# A nanobody against a bacterial nucleotidyltransferase

The starting design was a 118-residue nanobody seated on a mostly helical surface of a bacterial nucleotidyltransferase. All structures and outcomes here were computed, and none was measured in an experiment.

Target sequence: MITQQQIDIIKNFLIKNLDVDVIYLFGSSVKNTMREDSDIDIAFLSEKSVDPFDLFLLSQKLADLVGREVDLIDIKKATTVFQTQIISTGIVIYSRDEKKRAIFEMITYKSYARLNEEREEILDKIKESGSIYAK

Starting nanobody: EVQLVESGGGLVQPGGSLRLSCTASGMDISINLVGWYRQAPGNQRELAATISARGVTYYADSVKGRFTISRDKNTVYLQMNSLKPEDTAVYYCHLTSFPGYEGYTEYWGQGTQVTVSS

The predicted pose of the binder on its target:
Amino acid sequence: MITQQQIDIIKNFLIKNLDVDVIYLFGSSVKNTMREDSDIDIAFLSEKSVDPFDLFLLSQKLADLVGREVDLIDIKKATTVFQTQIISTGIVIYSRDEKKRAIFEMITYKSYARLNEEREEILDKIKESGSIYAK
Amino acid sequence: EVQLVESGGGLVQPGGSLRLSCTASGMDISINLVGWYRQAPGNQRELAATISARGVTYYADSVKGRFTISRDKNTVYLQMNSLKPEDTAVYYCHLTSFPGYEGYTEYWGQGTQVTVSS
């Protein structure tokens, strides 16, 4: 299980380095199956744009501080399905502005619903014509 | 072998209420995202309401304030109040399971008809 000391380290590090609005823990970090050597899966929401190489370096520094490998995910850049997974299965360990978080999550669920709607529309057209070129 | 079973549909007059139920079998729902979608004749299927494993809800604008989605163990409910003829549709339960980093699986129910007619 991830410790409160590790949670505090994560919060302080991400606030300082990424000016985060929200921090999520997800994956094995929030399940009873976490082992001592399991990665800590962290997602963050920030208005600060971070290049992938800089984010990798930050993840390595954070891993040194918490004593475990860390996956550090910029949730704005994740796919809709991954964003949905993070917000629906993860836990919030930090939120600067609950209204901003609620709006982000609402938009994510709406986007996921749109994917499901579009897929069913395509399937309906295939059934009607037997072709993907339908109407 | 996950199965979703919808129930609670029927014929109701405008202004009436119905309560839909979606029961999941063959699945541990502790981390599931569940939604109610609806499809009227000639229209595409559209989301009405969704609830996350953590109890966070989202509603389409057309049903906000009238529909309430909730969860009790392996059952998800859609309480539909102040029903309108425009709510007439087949209502489908949709479940998304995230079993880990490996991806996701999703399931649809067979649908339950809701008809709002004066």
């Amino acid at each position: 299980m991830i410790t409160q000391q590790q949670i505090d380290i994560i919060k302080n590090f991400l606030i300082k380095n990424l000016d985060v609005d929200v921090i999520y823990l997800f994956g094995s970090s929030v399940k009873n199956t976490m082992r001592e050597d399991s990665d800590i899966d962290i997602a963050f929401l920030s208005e600060k744009s971070v290049d992938p190489f800089d984010l990798f370096l930050l993840s390595q520094k954070l891993a040194d501080l918490v004593g475990r490998e860390v996956d550090l995910i910029d949730i704005k850049k994740a796919t809709t399905v991954f964003q949905t997974q993070i917000i629906s299965t993860g836990i919030v360990i930090y939120s600067r502005d609950e209204k901003k978080r609620a709006i982000f999550e609402m938009i994510t669920y709406k986007s996921y619903a749109r994917l499901n709607e579009e897929r069913e529309e395509i399937l309906d057209k295939i059934k009607e014509s037997g072709s993907i070129y339908a109407k | 072998e996950v199965q979703l079973v919808e129930s609670g549909g029927g014929l109701v007059q405008p202004g009436g209420s119905l309560r839909l139920s979606c029961t999941a079998s063959g699945m541990d729902i502790s981390i599931n995202l569940v939604g109610w979608y609806r499809q009227a004749p000639g229209n595409q299927r559209e989301l009405a309401a969704t609830i996350s494993a953590r109890g966070v809800t989202y509603y389409a604008d057309s049903v906000k304030g009238r529909f309430t989605i909730s969860r009790d163990k392996n059952t998800v409910y859609l309480q539909m109040n102040s029903l309108k003829p425009e709510d007439t549709a087949v209502y489908y339960c949709h479940l998304t399971s995230f079993p880990g980093y490996e991806g996701y699986t999703e399931y649809w129910g067979q649908g339950t008809q809701v008809t709002v007619s004066s």

Numbering runs sequentially along each chain and follows no antibody scheme. Residues belong to the binder unless marked as the target's.

The framework, helped by Leu33, Tyr58, Thr96 and Glu106 from the binding loops (CDRs), lay along the target's helical stretch from Met106 to Asp124. CDR2 also reached the target around Ser88 and Gly90, while CDR3 covered target Val81, Thr84 and Gln85.

## The CDR3 contacts

The first mutant combined Arg54 to His, Phe98 to Met and Glu106 to Tyr, and was predicted to bind far worse than its parent, the starting design. Arg54 had paired with target Glu105, Glu106 with target Arg119, and Phe98 had rested on target Thr84, Gln85 and Thr89. No reliable pose emerged, so the loss of salt bridges was only a possible cause.

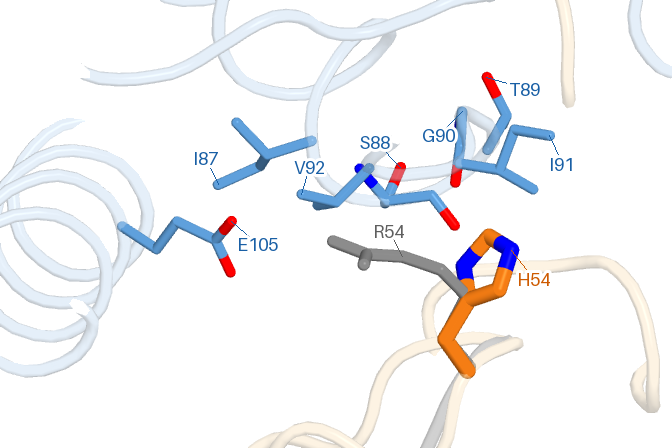
Arg54 to His, overlaid on the parent's pose near target Ile87, Gly90 and Glu105, with the old side chain gray, the new one orange and target residues blue. The close-ups each come from a single predicted structure, whose polar contacts are dashed; only those that persist from model to model count as bonds in the text.

Gly100 to Ser with Tyr104 to Leu also scored far below the parent. The Gly100 backbone had hydrogen-bonded to target Gln85, and Tyr104 had covered target Val81. The mutant could not be placed confidently; serine may have restricted the loop, or leucine may have replaced the ring poorly.

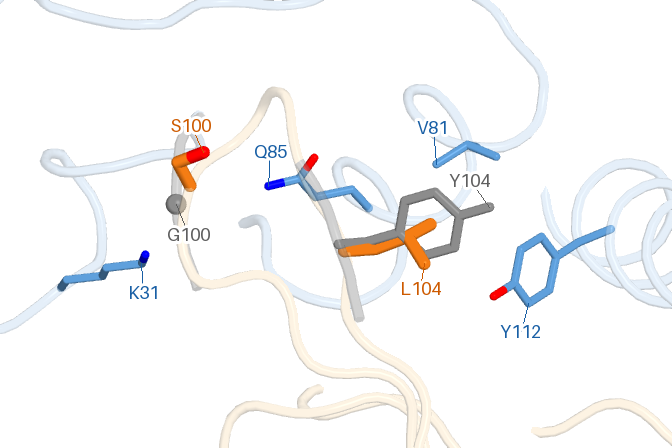
Tyr104 to Leu and Gly100 to Ser, with target Lys31, Val81, Gln85 and Tyr112.

With Leu33 to Ile, Thr96 to Trp and Phe98 to Gln, the modelled interaction became much weaker. Leu33 in CDR1 and Thr96 had both pressed against target Tyr112, the threonine adding a hydrogen bond. Tryptophan could have crowded that spot, although the new arrangement was uncertain.

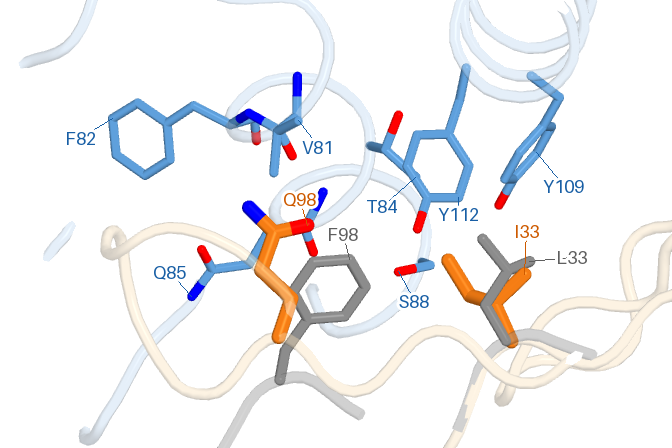
Phe98 to Gln and Leu33 to Ile on the parent's pose, near target Gln85, Tyr109 and Tyr112.

## CDR2 and the tip of CDR3

Thr50 to Ile plus Arg54 to Met was expected to give a weaker binder. Thr50 had only grazed target Tyr109, whereas Arg54 had hydrogen-bonded to the target backbone at Ile87 and Gly90. A methionine side chain cannot donate such bonds, a plausible cost that no dependable pose could confirm.

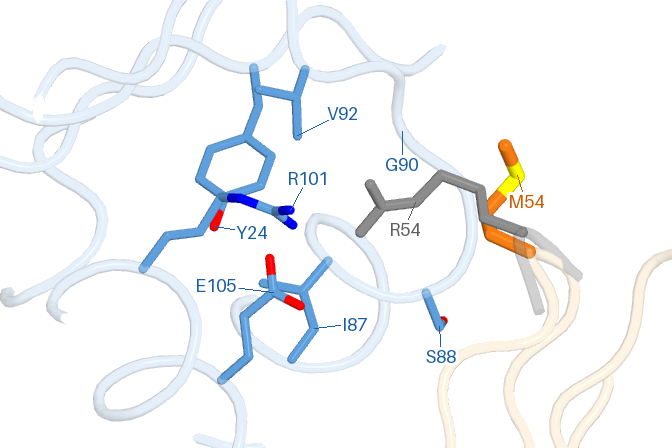
Arg54 to Met, with target Ile87, Gly90, Arg101 and Glu105.

A mutant carrying Ile31 to Asn, Ser52 to Asn and Tyr101 to Leu scored far below the parent. Ile31 had made no lasting contact, Ser52 had touched target Ser88 and Tyr109, and Tyr101 had lain against target Phe26, Asp41 and Phe82. With the new placement unresolved, no single change could be blamed.

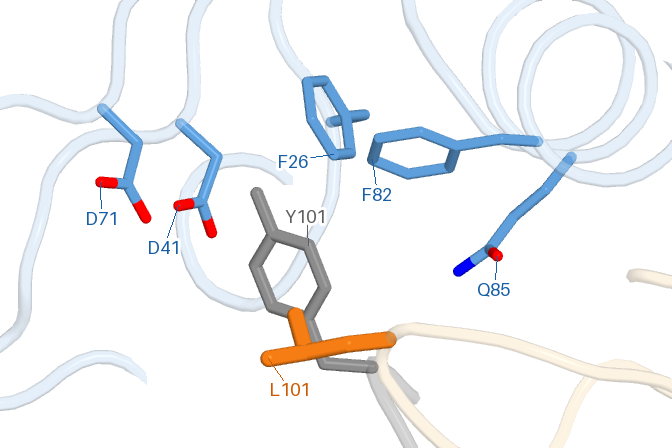
Tyr101 to Leu on the parent's pose, near target Phe26, Asp41 and Phe82.

Thr96 to Val with Tyr101 to Arg was predicted to bind much worse. The changes removed the hydroxyls that had bonded to target Tyr112 and Asp41, respectively. Valine keeps threonine's shape but not its polarity, which may have mattered, though no convincing complex was obtained.

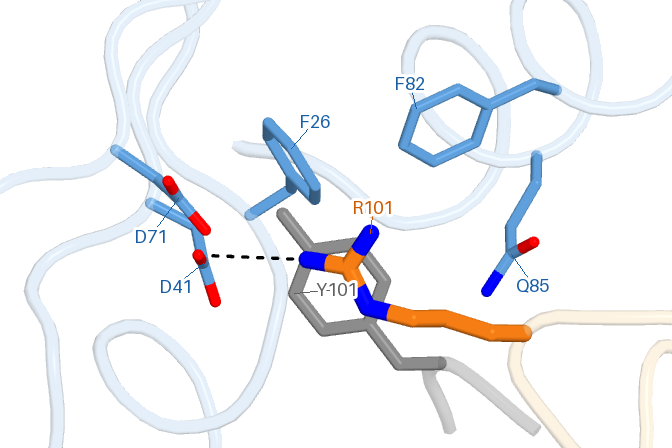
Tyr101 to Arg, with target Phe26, Asp41, Asp71 and Phe82.

Ile31 to Tyr, Thr50 to Met and Tyr101 to Thr together scored far above the parent. Met50 packed against target Tyr109, Tyr112 and Ala113, a patch that threonine had hardly reached. Neither Tyr31 nor Thr101 held a steady contact, and the Gly100 bond to target Gln85 disappeared. The long, flexible methionine was therefore the likeliest source of the gain, though it was never tested alone. This mutant became the parent, with all three changes carried forward.

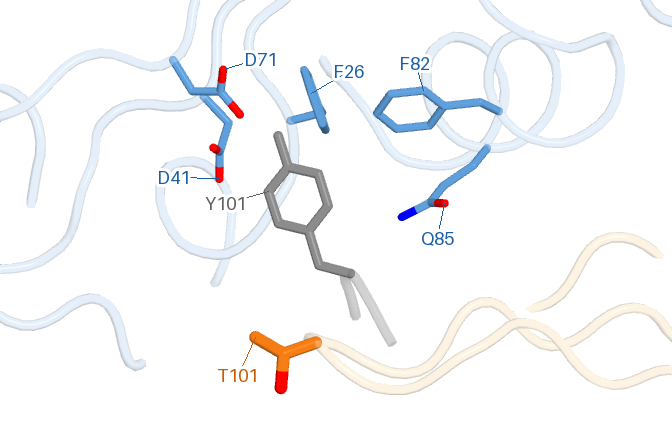
Tyr101 to Thr, with target Phe26, Asp41, Phe82 and Gln85.

## Around target Tyr109 and Tyr112

Against the new parent, Arg54 to Ile, Thr96 to Val and Tyr104 to Lys made the modelled interaction far weaker. The first two changes removed side-chain donors to the target's Ile87 and Gly90 backbone and to its Tyr112. The third put a charge where a ring had covered target Val81. Any could have hurt, and the pose remained uncertain.

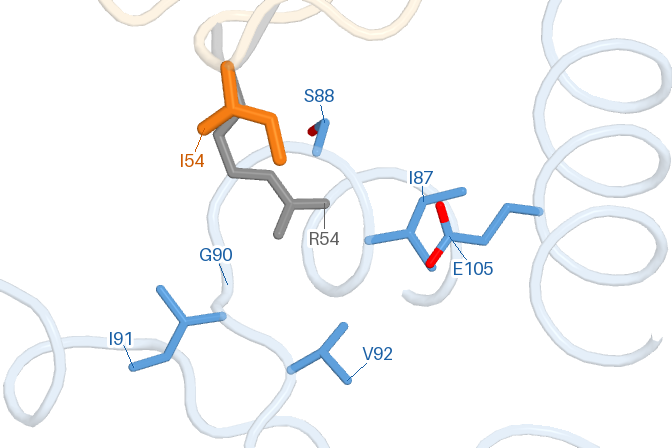
Arg54 to Ile on the parent's pose, near target Ile87, Gly90 and Glu105.

Leu33 to Glu, Ser52 to Val and Arg54 to Lys gave a mutant expected to be a much weaker binder. It had no trustworthy pose. Ser52 and Arg54 had met target Ser88 and Gly90, while Leu33 had sat against target Tyr109 and Tyr112, where burying a carboxylate would probably be costly.

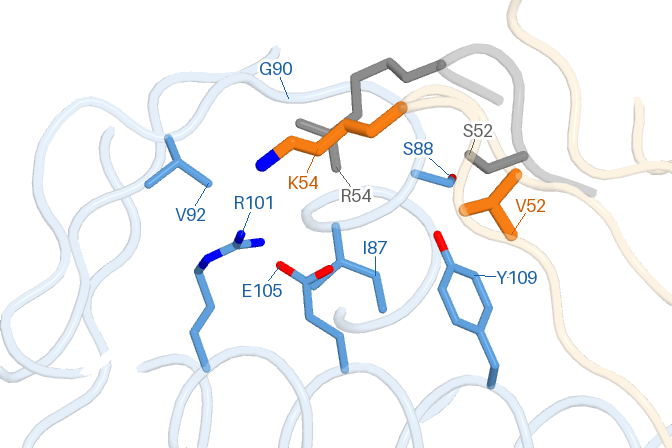
Arg54 to Lys and Ser52 to Val on the parent's pose, near target Ser88, Gly90 and Tyr109.

Predicted binding fell sharply with Met50 to Val, His94 to Gln and Glu106 to Trp. His94 had only brushed target Tyr112 and Asn116. Although the complex was not modelled confidently, valine lacked methionine's reach toward the target tyrosines, and tryptophan could not replace the salt bridge to target Arg119.

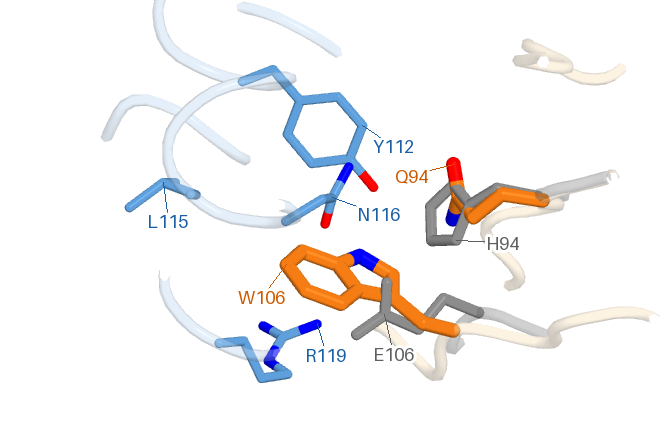
Glu106 to Trp and His94 to Gln on the parent's pose, near target Tyr112, Asn116 and Arg119.

Met50 to His with Tyr104 to Ser scored far below the parent. His50 kept target Tyr109 but lost target Tyr112 and Ala113, and Ser104 merely skimmed target Val81 and Tyr112. Arg54 also lost its bond to target Ile87. New hydrogen bonds, from Gly100 to target Gln85 and Glu106 to target Tyr112, did not compensate, suggesting that packing counted for more here.

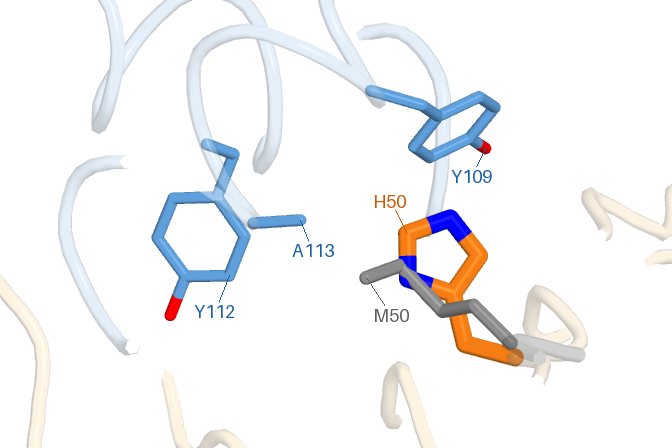
Met50 to His, with target Tyr109, Tyr112 and Ala113.

## The loops facing target Val81 to Gly90 and Tyr112

The mutant with Leu33 to Asp, Ala53 to Thr and Phe98 to Tyr was predicted to bind far worse. Ala53 had scarcely met target Ser88, and Phe98 had lain on target Thr84 and Gln85. No clear pose was found, but an acid replacing Leu33 beside the target tyrosines was again a suspect.

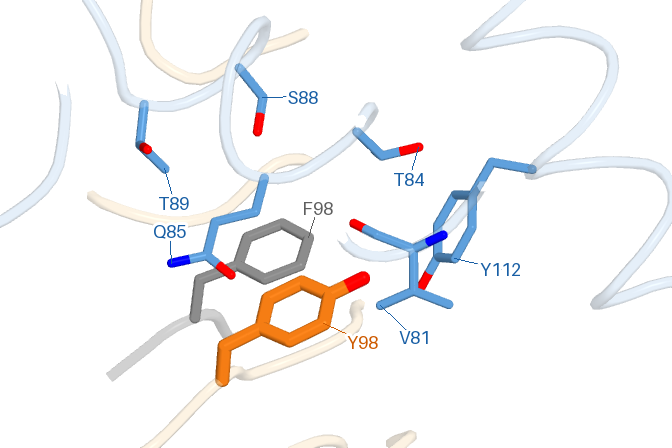
Phe98 to Tyr on the parent's pose, near target Val81, Thr84 and Gln85.

Met50 to Thr, Thr96 to Val and Phe98 to Val greatly weakened the modelled interaction. Returning to threonine probably gave up packing on target Tyr109, Tyr112 and Ala113, while the valines removed a bonding hydroxyl and a broad ring. The resulting geometry was too uncertain to interpret.

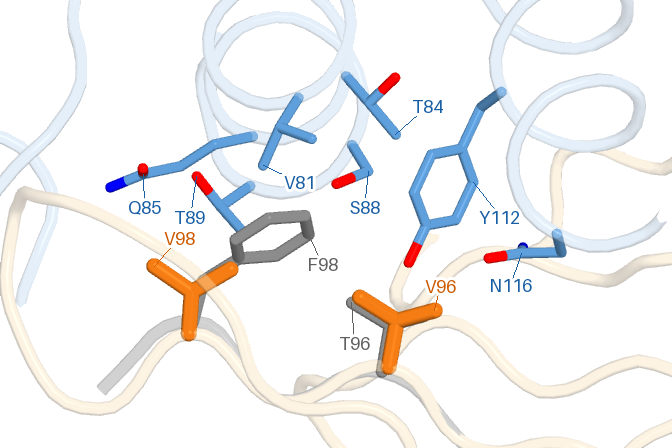
Phe98 to Val and Thr96 to Val on the parent's pose, near target Thr84, Gln85 and Tyr112.

Ala53 to Gly with Thr96 to Ile scored far below the parent and could not be positioned reliably. Isoleucine had no hydroxyl to offer target Tyr112, and glycine may have loosened CDR2 beside target Ser88.

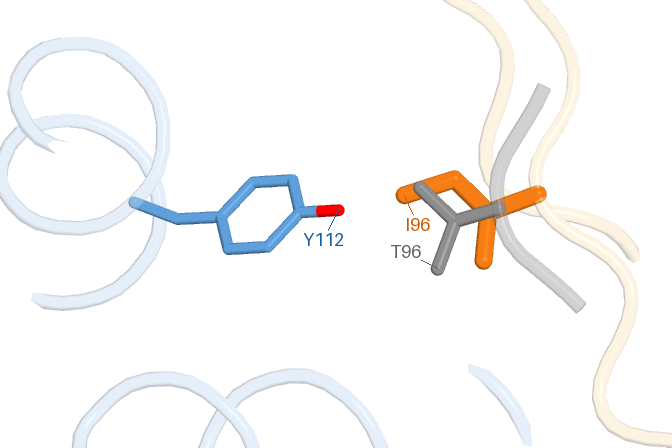
Thr96 to Ile, with target Tyr112.

Arg54 to Ile, Thr96 to Phe and Tyr104 to Phe were expected to yield a far weaker binder. Position 104 kept a ring for target Val81, but the other new side chains could not reproduce the hydrogen bonds to target Ile87, Gly90 and Tyr112. Without a settled pose, that explanation stayed tentative.

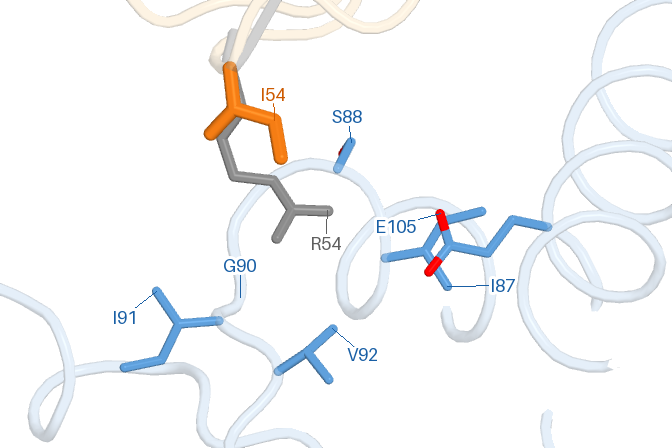
Arg54 to Ile on the parent's pose, near target Ile87, Ser88 and Gly90.

Val56 to Asn with Phe98 to Leu was predicted to bind much worse. Asn56 lost a faint contact with target Tyr109, and Leu98 held target Gln85 but no longer Thr84. The binder shifted, bringing Ala53 onto target Thr89 and Trp108 onto target Asn116. Meanwhile, Met50 left target Ala113, Gln44 left target Glu121, and Trp108 lost its hydrogen bond to target Glu120. The loop changes thus appeared to disturb even the framework's fit.

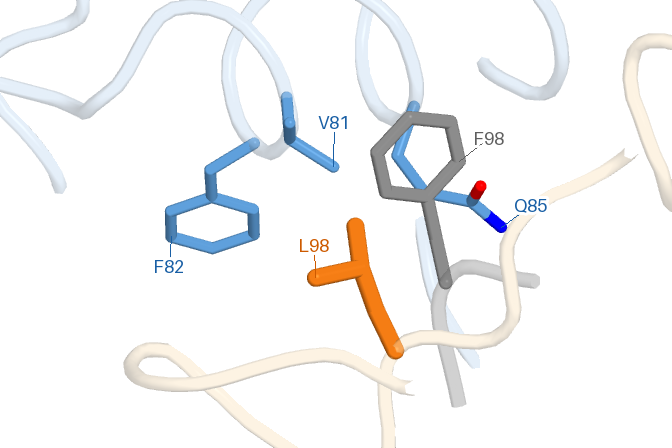
Phe98 to Leu, with the parent laid onto the new pose near target Val81, Phe82 and Gln85.

Ala53 to Pro with Phe98 to Leu likewise scored far below the parent. Alanine had offered little contact with target Ser88, and the mutant's own contacts were unclear. The change shared with the previous mutant pointed toward the loss of the ring over target Thr84 and Gln85.

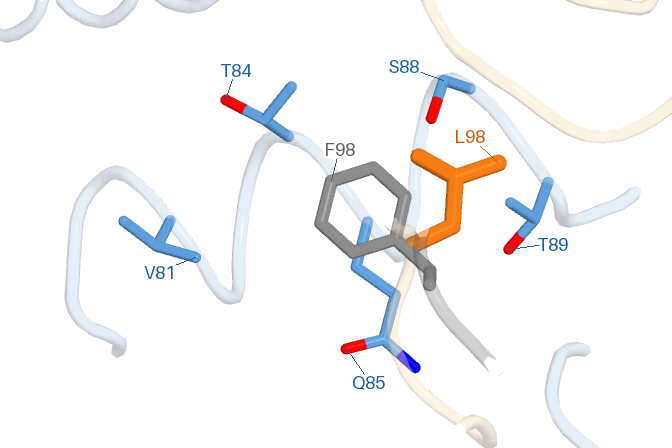
Phe98 to Leu on the parent's pose, near target Thr84, Gln85 and Thr89.

Ala53 to Pro with Arg54 to His was predicted to bind better, and both changes were kept. Pro53 sat against target Ser88, which alanine had only brushed. Where arginine had bonded to the target backbone at Ile87 and Gly90, His54 bonded at Thr89 and Gly90 and leaned on Thr89. Proline may also have steadied the loop. Each change had earlier appeared in a low-scoring mutant that replaced Phe98, a reminder that a poor combination need not condemn all its parts.

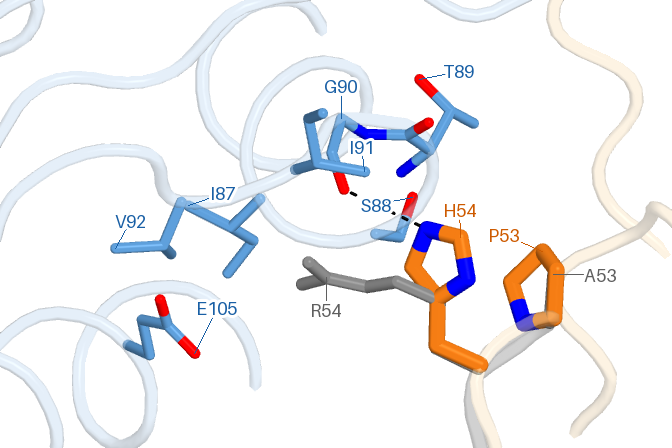
Arg54 to His and Ala53 to Pro, with target Ile87, Ser88, Thr89 and Gly90.

## The whole interface

That mutant was the best overall, with a confidently modelled interface and far better predicted binding than the start. It carried Ile31 to Tyr, Thr50 to Met, Ala53 to Pro, Arg54 to His and Tyr101 to Thr.

Final nanobody: EVQLVESGGGLVQPGGSLRLSCTASGMDISYNLVGWYRQAPGNQRELAAMISPHGVTYYADSVKGRFTISRDKNTVYLQMNSLKPEDTAVYYCHLTSFPGTEGYTEYWGQGTQVTVSS

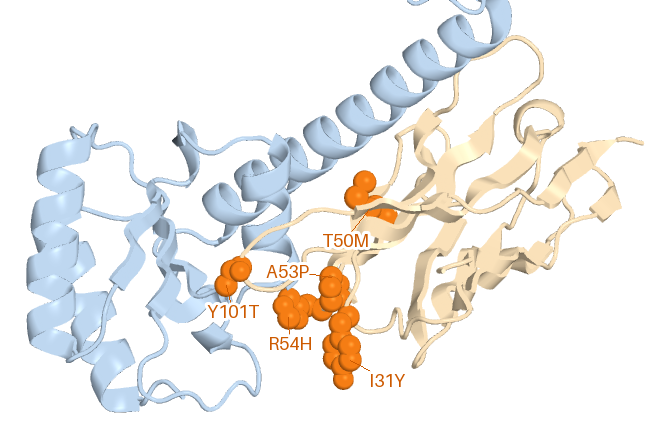
The final complex, with the target pale blue, the binder pale orange and side chains that differ from the start as orange spheres.

Because changes always came in groups, preferences at single positions were inferences. The predictions favored nonpolar cover for the target's Tyr109, Tyr112 and Ala113 patch, supplied by Leu33 and a long, flexible Met50, with the small Thr96 hydrogen-bonding to target Tyr112. They favored aromatic Phe98 and Tyr104 around target Val81 to Thr89, an acidic Glu106 opposite target Arg119, and Pro53 beside a His54 able to bond to the target backbone. Tyr58 and framework residues Tyr37, Gln39, Arg45, Leu47 and Trp108 lined the target's helical face but were never varied, while the contacts of Tyr101 could be given up.

The predictions disfavored combinations with acids at binder position 33, short, branched or polar residues at 50, nonpolar or bulky residues at 96, or any of the tested replacements for Phe98, Tyr104 and Glu106.